A binder at this site has to cover aromatic and aliphatic side chains that sit among aspartates and glutamates, and burying the hydrophobic groups risks stripping water from the charged ones. The target was a putative addiction module antidote protein from Pseudoduganella aquatica, and the binder was a nanobody. All structures and effects on binding below were computed, and none was tested experimentally.

Target sequence: MKIQLTEWDGSRYLQTREDVGLYLTACFTEGGSDAALLAQALDDIARSSGLAQLARESGIDAHELAQSLSPGGHPSFEAVLKLVNMLGLQFRIEPCAA

Starting nanobody: QVQLVESGGGSVQAGGSLRLSCAASGQTSGIIILGWFRQAPGKEREGVAALPTGSGNTYYADSVKGRFTVSLDNAKNTVYLQMNSLKPEDTALYYCAALAIVRGGDGSYRLFAYWGQGTQVTVSA

Predicted starting complex, target first:
């Protein structure tokens, strides 16, 4: 018997700020600078309890933070930078391999 | 593309144990979460257990906590589900699933969900 499977909801597995940081890092490491991938990842993060934990620990309203990451699927670069800094991460820009 | 092949299903009496395996192949470097879902006849599919590959944390449905253990063998790209103290309520078709970053048909990178065909677990009273 063959069953059509529903799409996985990755946000359920991002339960701590550490989970959020590792997920975002994996997306950049494996997906490069793909904007569509980042938007999808930020939507998963916005719905996660891991982001809510990060917001509480940072003294920021969790709903407001989540909305900044998923505004109609087009998060601002400012919102991404804020999230990266809140997670204790930083961007590095490196040349692409020849 | 990622391909998932489950094995280890079967019939056992209540209180018994089974171990399910799921071998992943294809673009496996992009896999970021591996897990198990199940679907009993006439019911919606539910998540059973999941293991994000980077964190070492594991997640379980409340109905299986303390009885089921998910683990990963990175060298074999194989995720396992050890099911102990099985109950008739655990009877279902069990699916392996992966959330992976892969290059899509349009050339962009995206998060895709991949699913196995399922392996039947039947627990008799």
């Amino acid at each position: 018997m063959k069953i059509q499977l529903t799409e996985w909801d990755g946000s359920r597995y991002l339960q701590t700020r550490e989970d959020v940081g590792l997920y975002l890092t994996a997306c950049f490491t494996e997906g490069g600078s793909d904007a569509a991938l980042l938007a999808q990842a930020l939507d998963d993060i916005a719905r996660s309890s891991g982001l809510a934990q990060l917001a509480r620990e940072s003294g920021i309203d969790a709903h407001e933070l989540a909305q900044s990451l998923s505004p109609g699927g087009h998060p601002s670069f400012e919102a991404v930078l804020k999230l990266v800094n809140m997670l204790g991460l930083q961007f590095r820009i490196e040349p692409c391999a020849a | 593309q990622v391909q998932l092949v489950e094995s280890g299903g079967g019939s056992v009496q209540a209180g018994g144990s089974l171990r399910l395996s799921c071998a992943a192949s294809g673009q496996t470097s992009g896999i970021i979460i591996l897990g198990w879902f199940r679907q009993a006849p006439g019911k919606e599919r539910e998540g059973v257990a999941a293991l994000p590959t980077g964190s070492g944390n594991t997640y379980y449905a409340d109905s299986v906590k303390g009885r089921f253990t998910v683990s990963l063998d990175n060298a074999k790209n194989t995720v396992y589900l050890q099911m102990n103290s099985l109950k008739p309520e655990d009877t279902a078709l069990y699916y392996c699933a992966a959330l992976a970053i892969v290059r899509g048909g349009d050339g962009s990178y995206r998060l895709f969900a991949y699913w196995g065909q399922g392996t039947q677990v039947t627990v008799s009273a």

Numbering runs sequentially along each chain, without an antibody scheme, and mutations always refer to the binder. The starting nanobody was the first running best.

Candidate N57P/A97S had lower predicted affinity than the start. N57 in CDR2 had hydrogen-bonded to target D19, and A97 in CDR3 had rested against target W8. Proline cannot donate that bond and serine adds polarity beside the ring, but with no reliable pose, either could have been responsible.

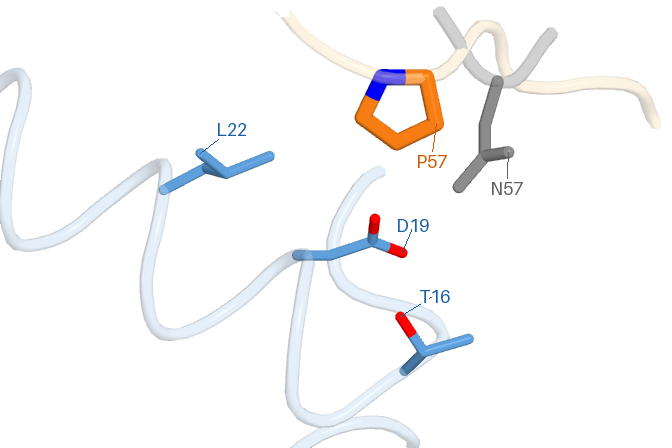
N57P near target T16, D19 and L22, with the old side chain gray, the new one orange and target residues blue. Only one of the repeated predictions is pictured each time, with dashes for its possible hydrogen bonds; only those that persist from model to model count as bonds in the text.

With Y59E, modelled binding appeared diminished. The CDR2 tyrosine had lain against target Y13 and Q15 and hydrogen-bonded to D19. The variant could not be placed confidently, perhaps because glutamate gave up ring packing and brought negative charge toward that aspartate.

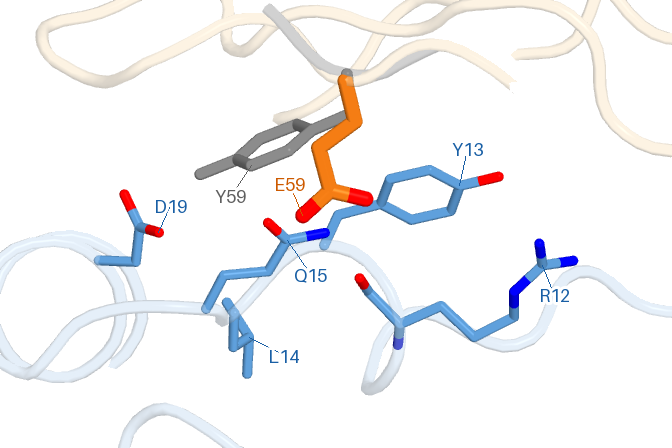
Y59E laid onto the earlier pose, near target Y13, Q15 and D19.

The L99E/A100S candidate's predicted grip was tighter, making it the running best. In CDR3, L99 had simply packed against target W8. Glutamate kept that contact and added hydrogen bonds to target W8 and Y23, which plausibly outweighed repulsion from nearby target D44. Position 100 made no lasting contact before or after, though its contribution was not separated.

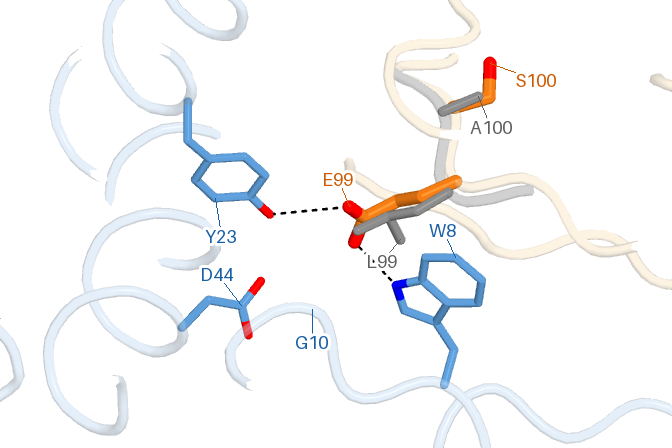
L99E/A100S with target W8, Y23 and D44.

I32L raised predicted affinity and was carried forward. Both isomers packed against target Y23 from CDR1, so that contact alone did not explain the gain. Elsewhere, binder N57 gained contacts with target T16 and D19, and binder T58 a backbone hydrogen bond to target Q15, while binder W115 left target E7. Leucine's shape may have let the interface settle differently.

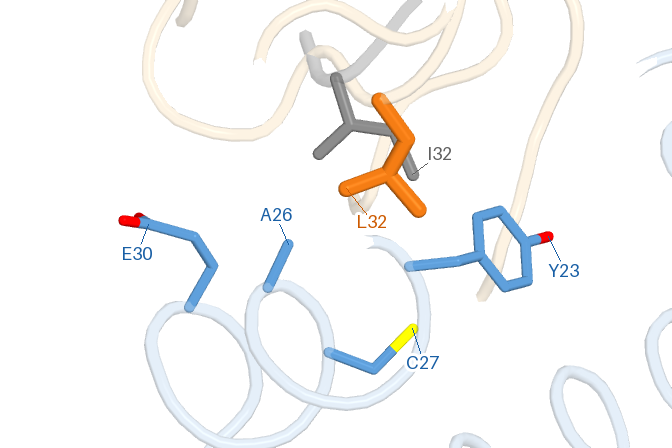
I32L beside target Y23, A26 and C27.

In the presence of S29P/L111R, computed binding fell sharply, and no dependable pose emerged. S29 in CDR1 had only grazed target E30, whereas L111 in CDR3 had nestled against target L37, Q40 and A41. Arginine may have suited that largely nonpolar patch poorly, or proline may have distorted CDR1.

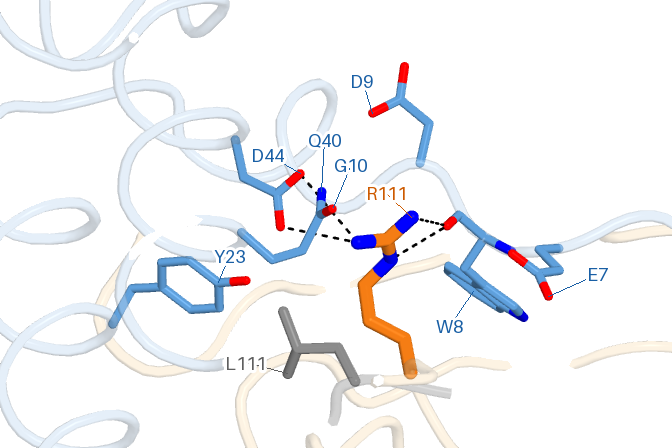
L111R with target W8, Y23, Q40 and D44.

The G54L/E99L candidate's predicted hold was looser than the running best's. L54 in CDR2 packed against target L22, which glycine had hardly reached, but L99 lost the hydrogen bonds to target W8 and Y23. Those bonds were probably worth more than the new packing, although other contacts shifted too.

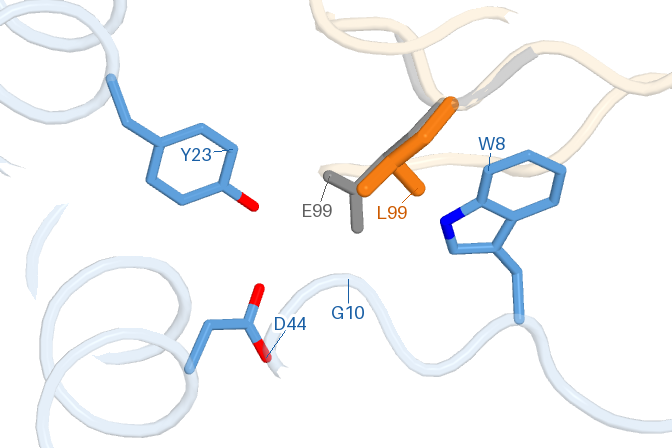
E99L near target W8, Y23 and D44.

Candidate I33D/L111F had much lower predicted affinity and no trustworthy pose. I33 in CDR1 had sat among target W8, Y13 and Y23, where burying aspartate would likely be costly. Phenylalanine may also have crowded the patch around target L37 that leucine had occupied.

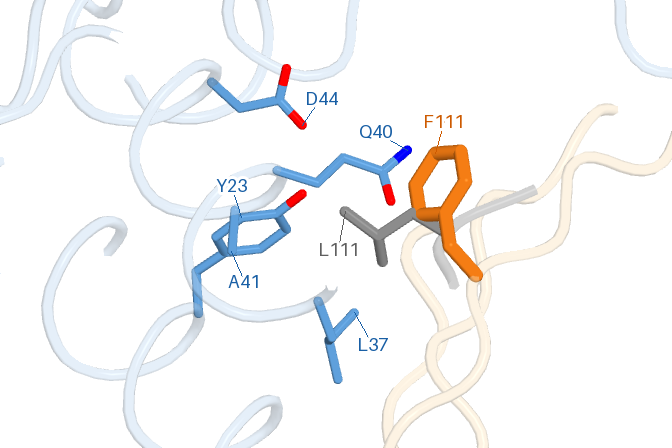
L111F laid onto the earlier pose, beside target L37, Q40 and A41.

With L111Y alone, modelled binding appeared greatly diminished. Here, replacing the leucine that met target L37, Q40 and A41 was enough to leave the complex without a convincing pose. The patch seemingly preferred a compact aliphatic group to a large ring bearing a hydroxyl.

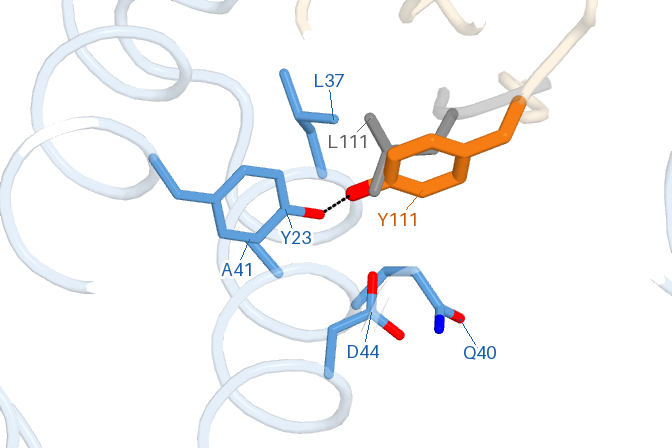
L111Y with target L37, Q40, A41 and D44.

The Y109T/F112T candidate's predicted grip was far tighter, and both CDR3 mutations joined the running best. Y109 had packed against target G31, D34 and L37. Threonine gave that up, but kept the backbone hydrogen bond to target D34 and added one from its side chain. F112 had touched target K2, while T112 found no steady partner. In CDR2, S55 gained packing against target E18 and Y59 a hydrogen bond to target D19, as N57 and T58 lost contacts. A small hydroxyl donor suits an aspartate, but neither mutation could be credited alone.

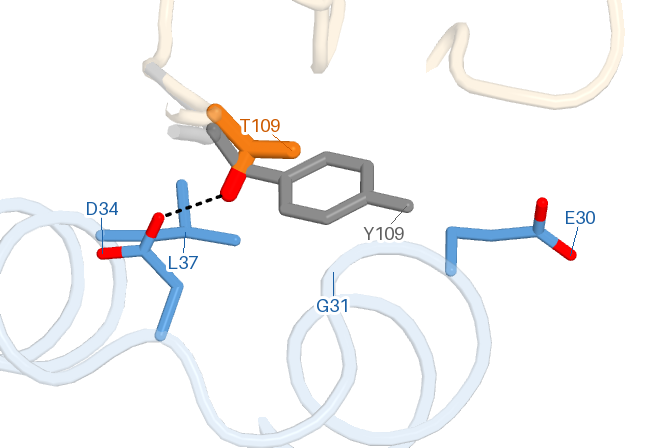
Y109T beside target G31, D34 and L37.

P52N/T109K lowered predicted affinity steeply. P52 in CDR2 had packed against target D19, while asparagine only brushed that area. K109 reached the backbone of target E30 but lost the side-chain bond to target D34. Binder I33 and F37 also lost some aromatic contacts, suggesting that the disturbance spread.

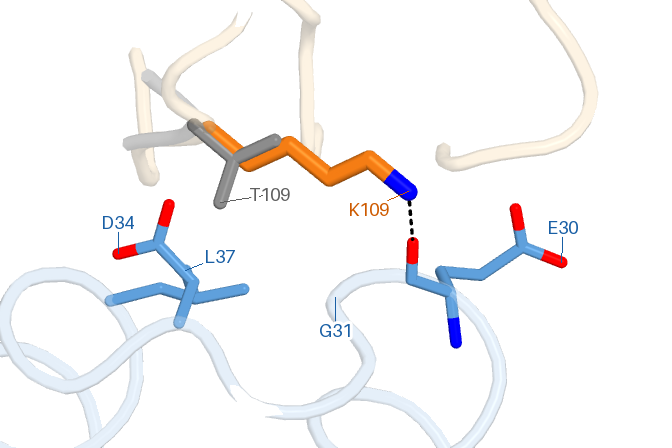
T109K near target E30, G31 and D34.

With S29F, computed binding appeared essentially unaffected, so the running best kept its serine. Both side chains merely skimmed target E30, and the ring apparently found nothing useful to cover.

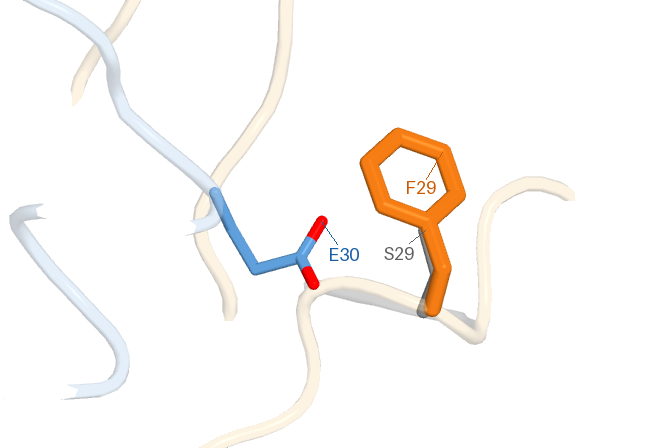
S29F beside target E30.

The E99K candidate's predicted grip was looser. Lysine formed a salt bridge with target D44 and still packed against target W8, bonding to its backbone, but it lost both the packing and the hydrogen bond with target Y23. Engaging both aromatic residues seemed to matter more than complementing the nearby charge.

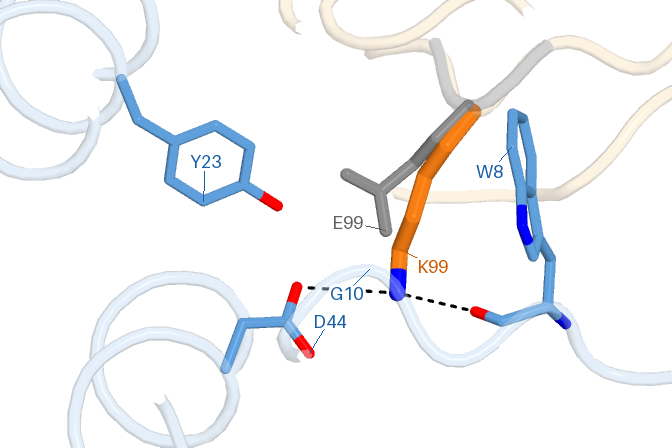
E99K among target W8, Y23 and D44.

Candidate I33P/E99D showed a large drop in predicted affinity and could not be positioned reliably. Proline may have disrupted I33's packing against target W8, G10, Y13 and Y23. Aspartate kept E99's charge but, being one methylene shorter, may have fallen short of its hydrogen-bond partners.

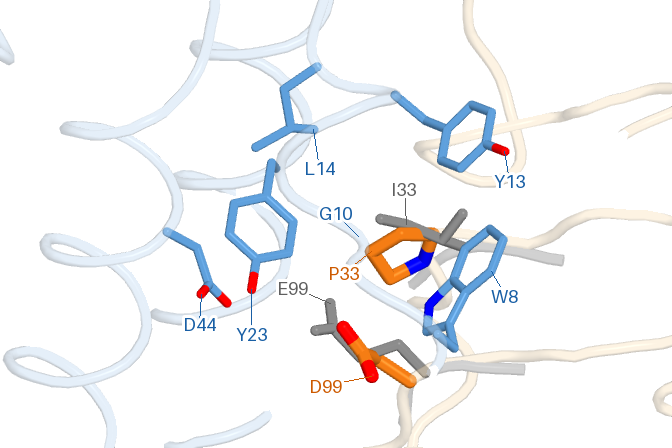
I33P/E99D with target W8, Y13, Y23 and D44.

In the presence of E99Y/L111S, modelled binding was much weaker. Y99 packed against target W8 and hydrogen-bonded to target D44, but lacked glutamate's bonds to the aromatic pair. S111 scarcely reached target L37 and Q40, where leucine had packed. Both losses plausibly contributed.

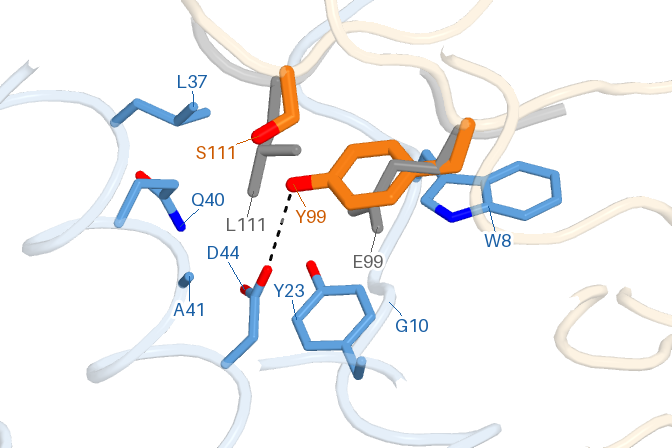
E99Y/L111S with target W8, Y23, L37, Q40 and D44.

The E99L/T109S candidate's predicted hold was looser than the running best's. L99 again lacked the hydrogen bonds to target W8 and Y23. S109 gained local packing and a bond to the backbone of target G31, but lost the side-chain bond to target D34. Binder Y59 also let go of target D19, leaving several possible causes.

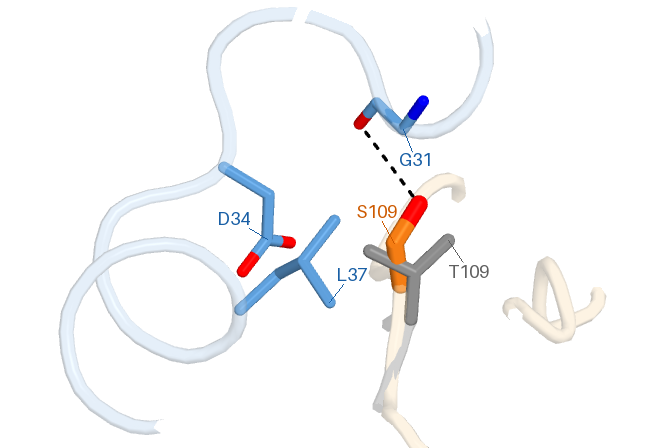
T109S beside target G31, D34 and L37.

P52G alone greatly decreased predicted affinity. Glycine lost proline's packing against target D19, while binder I33 lost target G10 and Y23, and binder F37 lost target Y13. Proline's rigidity may have held CDR2 in a shape that supported the neighbouring contacts.

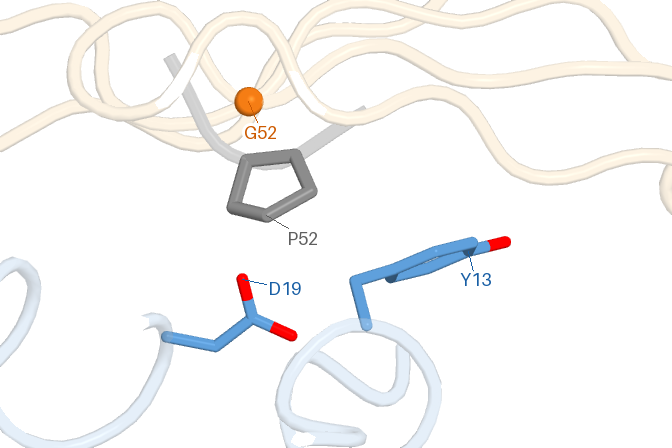
P52G near target Y13 and D19.

With G54Q/N57L, computed binding appeared strongly diminished. Q54 made only glancing contact with target L22 and A26. N57 had hydrogen-bonded to target E18 and D19, whereas leucine packed against target Q15 and held D19 only by a backbone bond. Losing an amide donor beside these carboxylates was a likely cost, though it was not isolated.

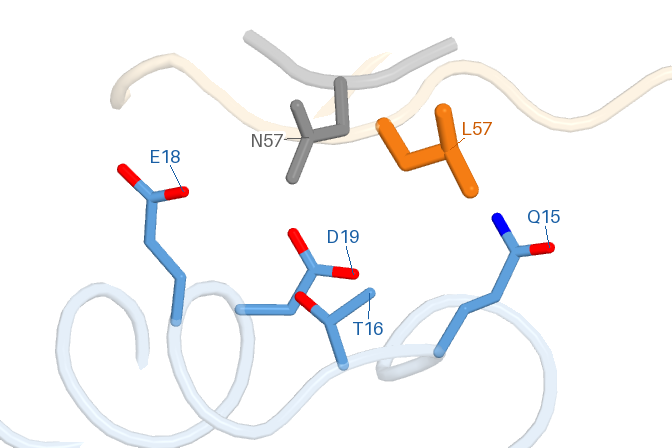
N57L near target Q15, E18 and D19.

The best design overall carried I32L/L99E/A100S/Y109T/F112T. It had a confidently modelled interface and was predicted to bind far better than the start.

Final nanobody: QVQLVESGGGSVQAGGSLRLSCAASGQTSGILILGWFRQAPGKEREGVAALPTGSGNTYYADSVKGRFTVSLDNAKNTVYLQMNSLKPEDTALYYCAAESIVRGGDGSTRLTAYWGQGTQVTVSA

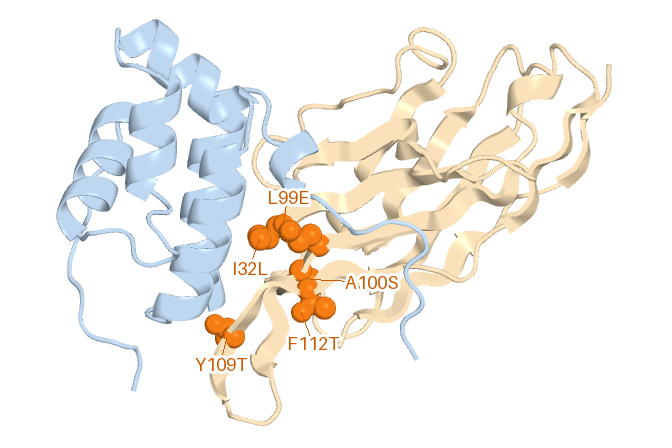
The whole final complex, with the target pale blue, the binder pale orange and side chains that differ from the start as orange spheres.

The predictions favored a binder that covered target W8, Y13 and Y23 with nonpolar side chains, here L32, I33, F37 and several alanines, and supplied a glutamate at 99 to hydrogen-bond to target W8 and Y23. Around target L37 they favored aliphatic packing, provided by binder I101 and L111. The target's acidic residues were best met by neutral donors: binder S55, N57 and Y59 around target E18 and D19, supported by binder P52, and binder T109 at target D34, whose gain came together with T112.

On the binder, the predictions argued against tyrosine at 111, glycine at 52, glutamate at 59 and lysine at 99, despite its salt bridge. Less directly, paired mutations argued against disturbing I33, removing the N57 amide or putting a long basic side chain at 109.